Notes on a minibinder for an Anaerovibrio lipolyticus ATPase

A tyrosine on an exposed strand marked this site on the Anaerovibrio lipolyticus ATPase, next to a helix bearing leucines and an arginine. A 78-residue minibinder was modelled against it. All structures and changes in binding described here were computed, and none was measured.

Target sequence: MENVIFLELLRRWGEVYVGKVDNLEVDFVAVQNGEPCYYQVAYTVIDDDGSILKRELAPLKRIKDYNKRFLITMDLAPKMSHDGITQIYALDWLMSGRS

Starting binder: NSPSIEYKKIRLTYKQFIKQLNVLERLYKKVKYDKDMRKLIIEWLQILLDQVDKDENLSPEEANEVKEMIKDVLKEVQ

In silico complex, binder last:
Amino acid sequence: MENVIFLELLRRWGEVYVGKVDNLEVDFVAVQNGEPCYYQVAYTVIDDDGSILKRELAPLKRIKDYNKRFLITMDLAPKMSHDGITQIYALDWLMSGRS
Amino acid sequence: NSPSIEYKKIRLTYKQFIKQLNVLERLYKKVKYDKDMRKLIIEWLQILLDQVDKDENLSPEEANEVKEMIKDVLKEVQ
Repeated sequence: MENVIFLELLRRWGEVYVGKVDNLEVDFVAVQNGEPCYYQVAYTVIDDDGSILKRELAPLKRIKDYNKRFLITMDLAPKMSHDGITQIYALDWLMSGRS
Repeated sequence: NSPSIEYKKIRLTYKQFIKQLNVLERLYKKVKYDKDMRKLIIEWLQILLDQVDKDENLSPEEANEVKEMIKDVLKEVQ
């Protein structure tokens, strides 16, 4: 669903990039009024040892500012936070932007 | 005062355009009677069409082909 997330970010804000920090890739950077929001997208971050979650969070943790950071997954879970990084279910995120 | 995040423009390849179009067409077929979802798919298709001319990775022939494919799906959805 990364491609739908890309188009929806373009629809909401008009400016979307790939980010690079310390040789790690941030899937999307959406810019709003000169301020960035950062996104990682994965189908799932659930596995036996938490290695997928750690890998997806790593680029977002390297960014040294206080701008909003999101991890969007297809995992059916309540919205949660990882050290200021908001994890959200993809369909909930898509529906939040329809108003 | 470390350097911050570097921004890279997103440039889609021919295969990525086709993949995106196929995803949107499949989604349309699943949700075409949902008025809000249909409107959103139309907007996404128009954004994808606009991206063709912004992405310098396509030959003129490839760009024309992709644009016509997107326009054909837009006619179906609208």

At the start, the binder's strand paired with target Val18 and Lys20 and lay against target Tyr17, while its first two helices met the target helix running through Asn3 to Arg11. Each design added one binder mutation to the template, meaning the best design so far, and was compared with it.

1. The Ile5Met variant was assessed, and its predicted binding was on par with the template's. In the loop before the binder's strand, isoleucine had touched target Gly19, Val21, Val26, Tyr38 and Ile63. Methionine kept only Val21, Tyr38 and Ile63, while binder Tyr7 gained a hydrogen bond to Tyr38. This largely hydrophobic patch seemed to accept either shape. The template was unchanged.

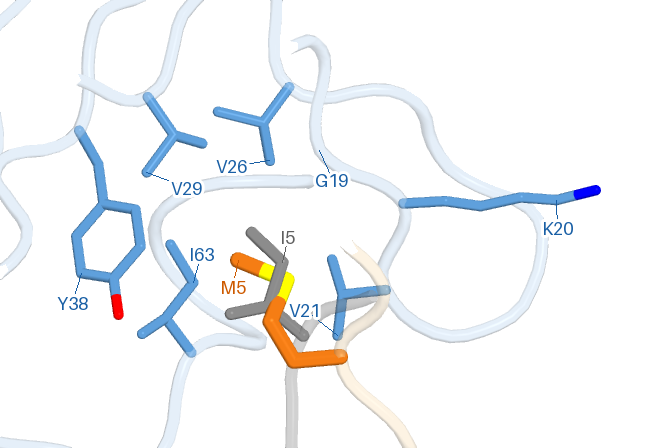
Ile5Met beside target Val21, Val26, Tyr38 and Ile63, with the old side chain gray, the new one orange and target residues blue. In every panel, a dashed line is a polar contact in that particular model; a bond that most other predictions lack is treated as absent in the text.

2. With Glu43Ser built in, the binder was predicted to be an essentially unchanged partner. The glutamate, on the second helix, had formed a salt bridge with target Arg11, which the short serine scarcely reached. That charge pair appeared dispensable in this template, and glutamate stayed.

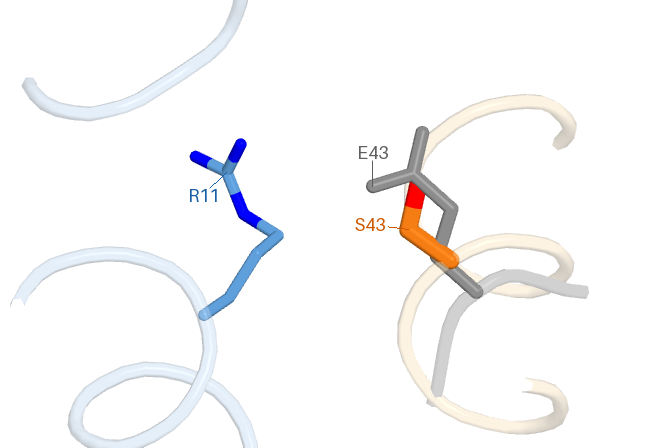
Glu43Ser beside target Arg11.

3. The Asp36Glu variant was predicted to bind about as well. Aspartate, earlier in the same helix, had made a salt bridge with target Arg98. The longer glutamate still touched the arginine but lost the bridge. Exposed ion pairs compete with water, which may explain the small effect. The mutation was not kept.

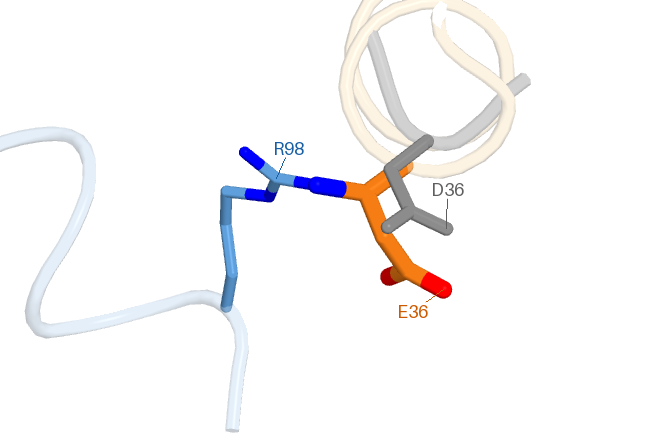
Asp36Glu beside target Arg98.

4. The verdict on Tyr7Ile was improved predicted binding. Both side chains rested on target Tyr17 and Val29 from the binder's strand. With isoleucine, binder Ile10 gained a backbone hydrogen bond to target Val16, and binder Lys9 a salt bridge to target Glu15. Target Arg98 exchanged binder Asp36 for Glu43 as its partner. Beta-branched residues favor strands, so isoleucine may have helped the pairing extend. This design became the template.

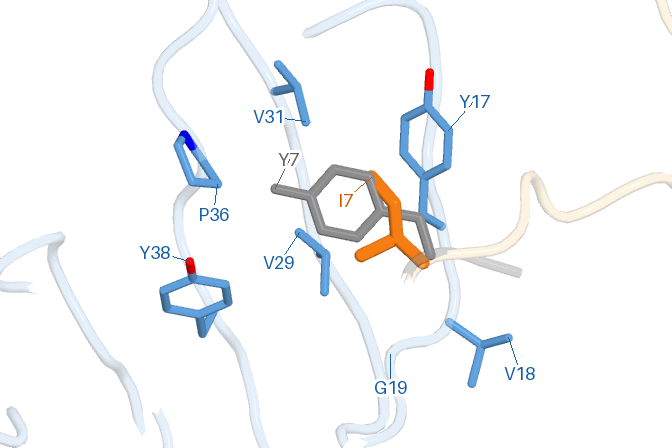
Tyr7Ile among target Tyr17, Val29 and Tyr38.

5. Once Glu43Leu was made, the modelled grip was far looser than the template's. Glutamate had by now bridged target Arg11 and Arg98. Leucine instead lay against target Leu94 and Met95, and the binder shifted, its Val23 and Leu24 leaving target Asn3 and Leu7. Since serine had been tolerated earlier, lost charge was probably not the whole cause; the hydrophobic side chain may have drawn the binder into a poorer position. It was discarded.

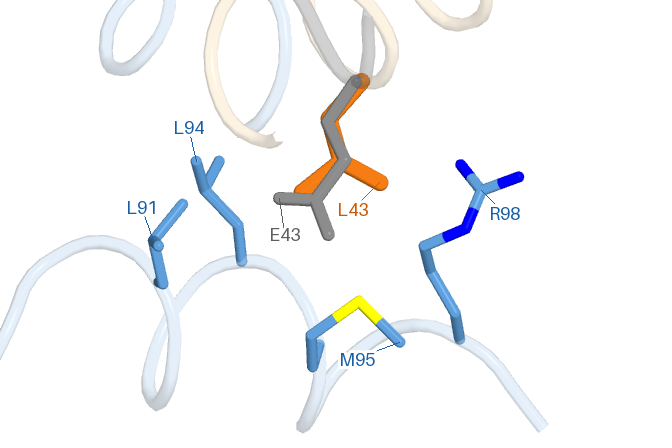
Glu43Leu near target Leu94, Met95 and Arg98, with the old binder laid onto the new pose.

6. For Gln20Thr, computed binding was level with that of the template. Glutamine on the first helix had touched target Asn3 and Leu7, whereas the shorter threonine reached only Asn3. The strand's recently gained bonds to target Glu15 and Val16 disappeared, while binder Met37 and Leu40 picked up target Met95 and Arg11. These changes may have offset one another. Glutamine stayed.

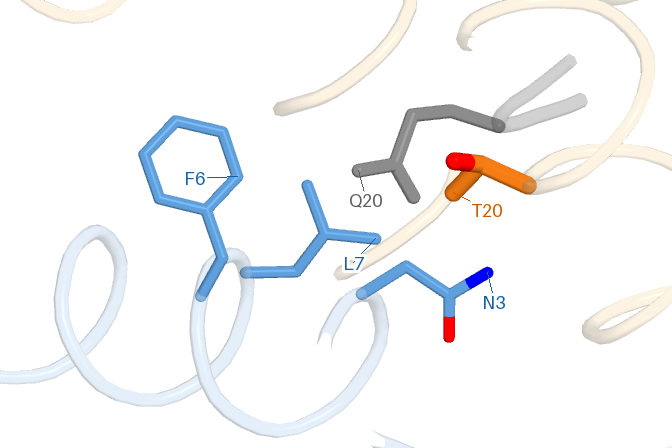
Gln20Thr beside target Asn3, Phe6 and Leu7.

7. Introducing Ile47Thr gave the target a tighter partner in the prediction. On the second helix, both isoleucine and threonine sat against target Leu10 and Arg11, so the contacts did not explain the gain. A smaller side chain with a hydroxyl might better suit a spot shared by a leucine and a charged arginine. This design, which also carried Tyr7Ile, became the template.

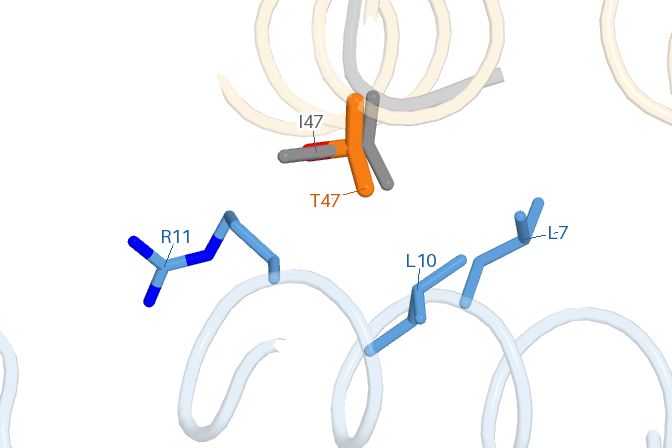
Ile47Thr beside target Leu7, Leu10 and Arg11.

8. The Lys30Val variant bound about equally well in the model. Neither side chain at this first-helix position made lasting contact with the target. Elsewhere, binder Lys39 came near the like-charged target Arg98 without evident cost. Lysine was retained at position 30.

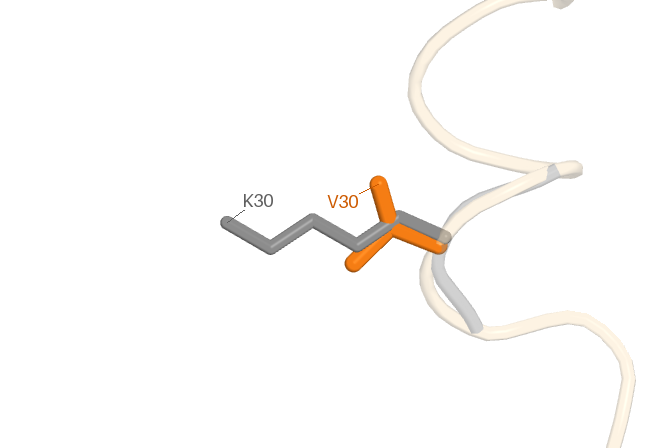
Lys30Val, with no target residue near enough to be drawn.

9. Glu6Ala left predicted binding unaffected. This strand position was hydrogen-bonded to target Lys20 backbone to backbone, and alanine preserved that bond. Such pairing uses atoms common to both residues, so the glutamate side chain probably added little. The template stood.

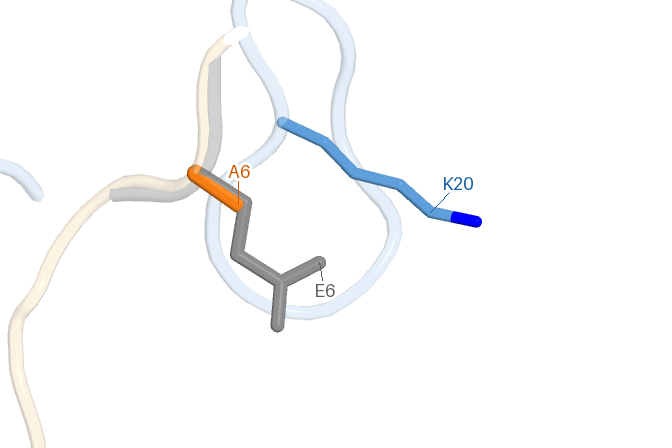
Glu6Ala beside target Lys20.

10. After Glu43Asp, the binder was expected to grip about as tightly as the template. Aspartate, one carbon shorter, kept the salt bridge to target Arg98 but lost the one to Arg11. Like the serine result, this suggested that the Arg11 bridge was optional, and both tolerated replacements were small and polar. Glutamate remained.

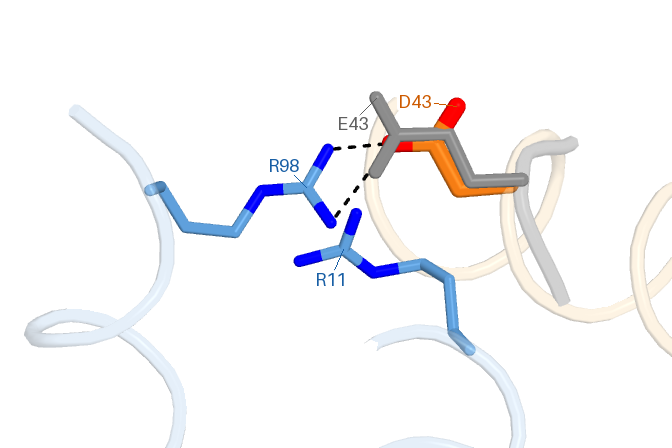
Glu43Asp beside target Arg11 and Arg98.

11. Lys8Arg was examined, and its predicted binding matched the template's. Arginine preserved the strand's backbone hydrogen bond to target Val18 and added some packing against that valine. The charge and pairing were the same as before, and the extra contact apparently counted for little. It was not carried forward.

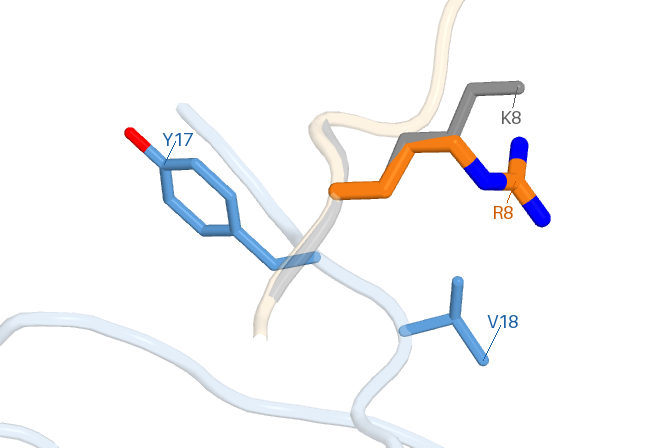
Lys8Arg beside target Tyr17 and Val18.

12. With Gln20Glu, the target was predicted to find the binder much the same partner. Glutamate, similar in shape to glutamine, kept the contacts with target Asn3 and Leu7 and added a hydrogen bond to Asn3. The cost of drawing a charged group away from water may have cancelled any benefit. The template did not change.

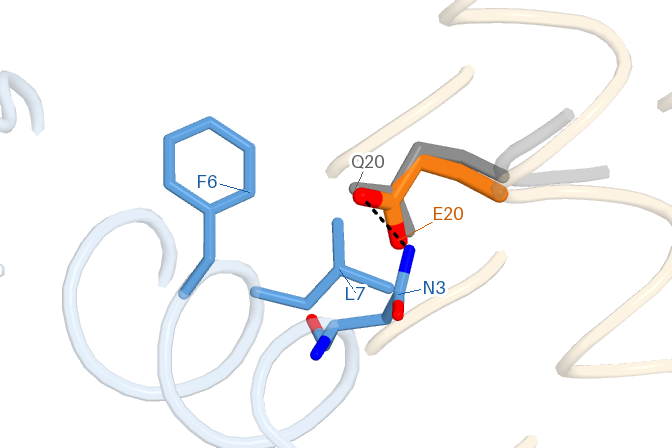
Gln20Glu beside target Asn3, Phe6 and Leu7.

13. The Ile10Val variant was computed to bind about as well. Just beyond the binder's strand, isoleucine had nestled among target Phe6, Val16, Tyr17, Val18 and Phe28. Valine, one carbon smaller, lost Val18 and Phe28 but held the others, along with the backbone bond to Val16. A branched hydrophobic residue seemed sufficient without filling the whole recess. Isoleucine stayed.

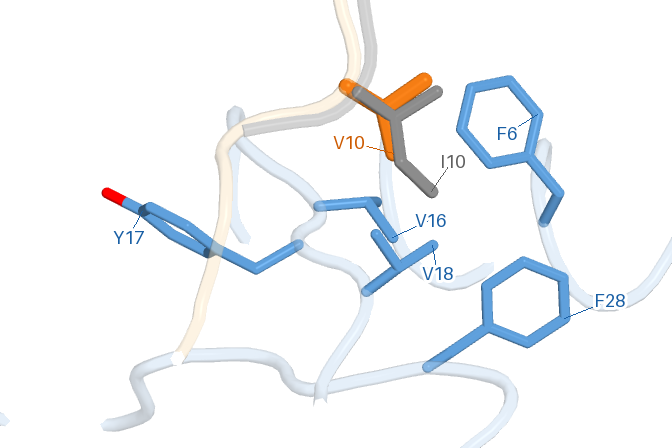
Ile10Val among target Phe6, Val16, Tyr17, Val18 and Phe28.

14. For Leu24Val, the upshot was no real change in predicted binding. Leucine on the first helix had pressed against target Leu7, which valine only grazed. Binder Gln20 gained contact with target Phe6, and binder Trp44 with target Arg11, perhaps making up for the loss. Leucine was retained.

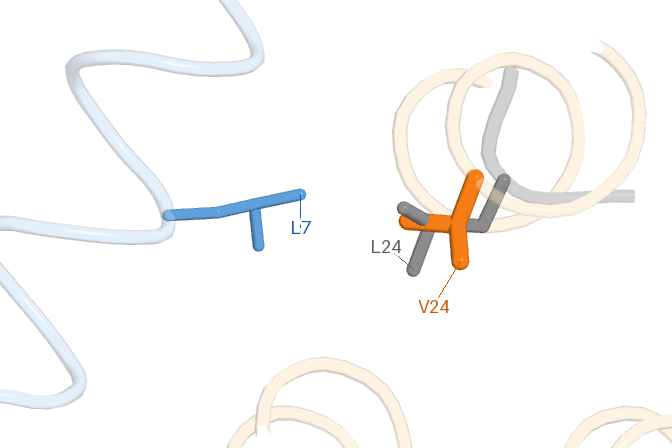
Leu24Val beside target Leu7.

15. With Ser2Trp in place, the predicted hold was about as firm as the template's. Near the binder's N-terminus, serine had just brushed target Lys64, and tryptophan merely brushed target Pro36. Binder Pro3 gained contact with Pro36, and binder Ser4 hydrogen-bonded to target Asp65. The tail seemed to rearrange without finding a pocket for the large ring, and the mutation was dropped.

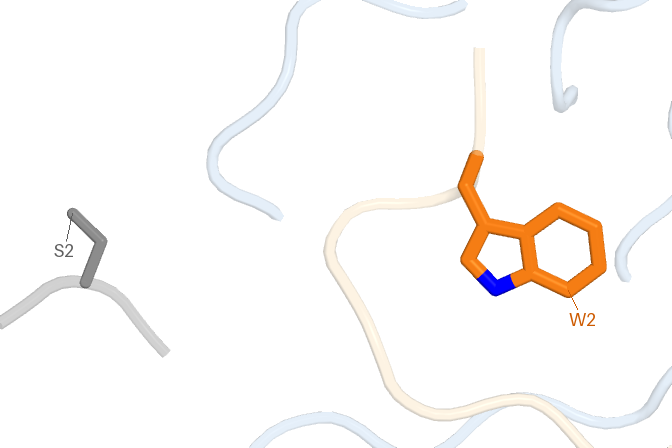
Ser2Trp, with the old binder laid onto the new pose and no target residue close enough to show.

16. The Leu24Tyr variant was assessed, and its predicted binding was far weaker than the template's. Tyrosine still touched target Leu7 and added a hydrogen bond to the backbone of target Asn3. However, binder Gln20 lost Leu7 and binder Val23 lost Asn3, while binder Thr47 and Leu48 gained Leu7. Because the smaller valine had been tolerated, the likeliest reading was that the ring crowded the junction of the helices, at a cost the new bond could not repay. It was discarded.

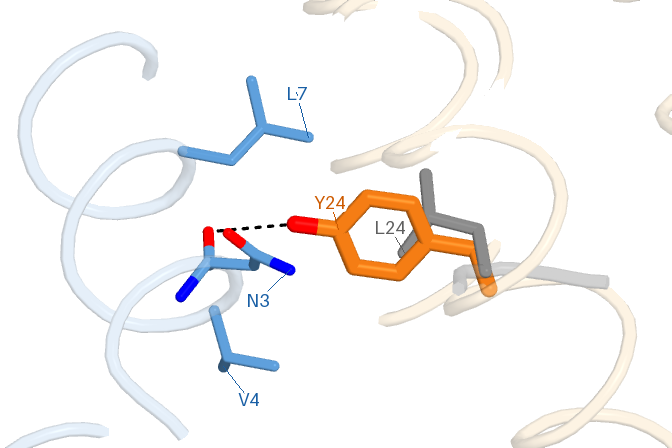
Leu24Tyr beside target Asn3, Val4 and Leu7.

17. Building in Val23Ser was predicted to make neither a tighter nor a looser partner. Valine on the first helix had rested against target Asn3, and serine replaced that packing with a hydrogen bond. The asparagine seemed to accept either kind of small neighbor. Valine stayed.

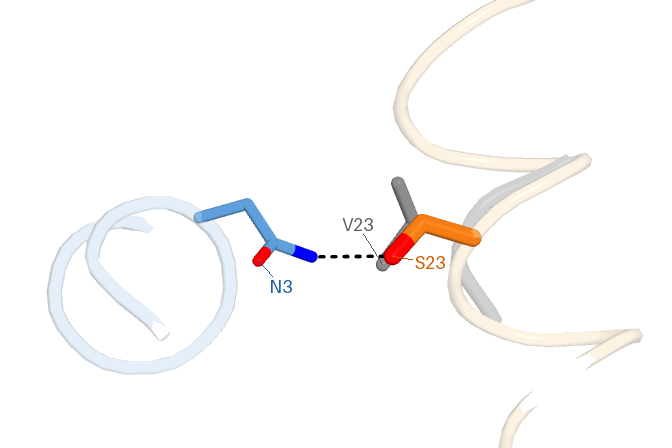
Val23Ser beside target Asn3.

18. The Ser4Lys variant was predicted to bind about as well. Serine in the N-terminal loop had made only glancing contact with target Lys20 and Val21, and lysine only with Lys20. Binder Pro3 gained contact with target Asp22, but the added charge formed no salt bridge, which may explain its lack of effect. The template stood.

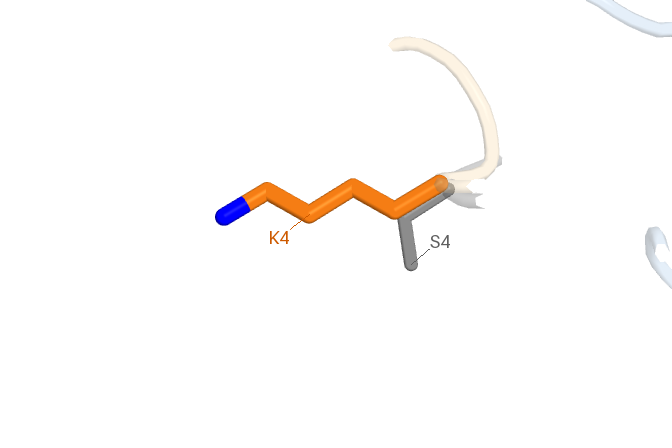
Ser4Lys, with no target residue within drawing range.

The best design overall was design 7, which carried Tyr7Ile and Ile47Thr. It was predicted to bind better than the starting binder, and its interface was modelled with confidence.

Final binder: NSPSIEIKKIRLTYKQFIKQLNVLERLYKKVKYDKDMRKLIIEWLQTLLDQVDKDENLSPEEANEVKEMIKDVLKEVQ

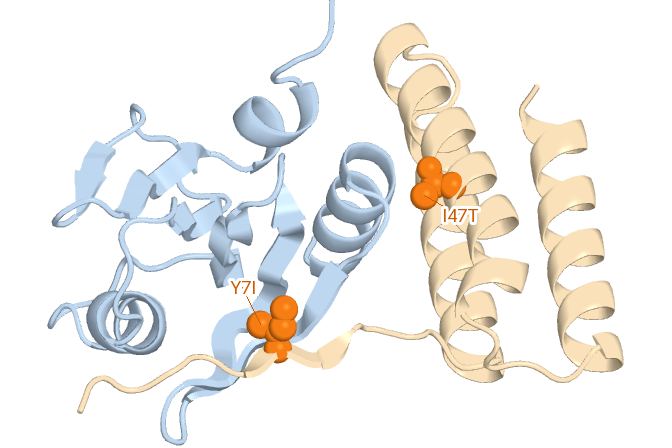
The whole final complex, with the target pale blue, the binder pale orange and the side chains that differ from the start as orange spheres.

For this target, the predictions favored a binder strand paired through the backbone of positions 6, 8 and 10 with target Lys20, Val18 and Val16. At binder position 7, over target Tyr17 and Val29, they preferred isoleucine to tyrosine. Hydrophobic side chains flanked the strand: isoleucine or methionine at 5, toward target Tyr38 and Ile63, and isoleucine or valine at 10, toward target Phe6.

Against the target helix, the predictions favored threonine over isoleucine at binder position 47, a modest aliphatic residue at 24, and a polar or acidic one at 43. Binder Trp44 lay against target Val4, Leu7, Glu8 and Leu94 and hydrogen-bonded to Glu8; it looked central but was never varied. The changes to avoid were a bulky ring such as tyrosine at 24 and a hydrophobic residue such as leucine at 43. Extra hydrogen bonds to target Asn3 and substitutions in the binder's N-terminal tail brought no predicted gain.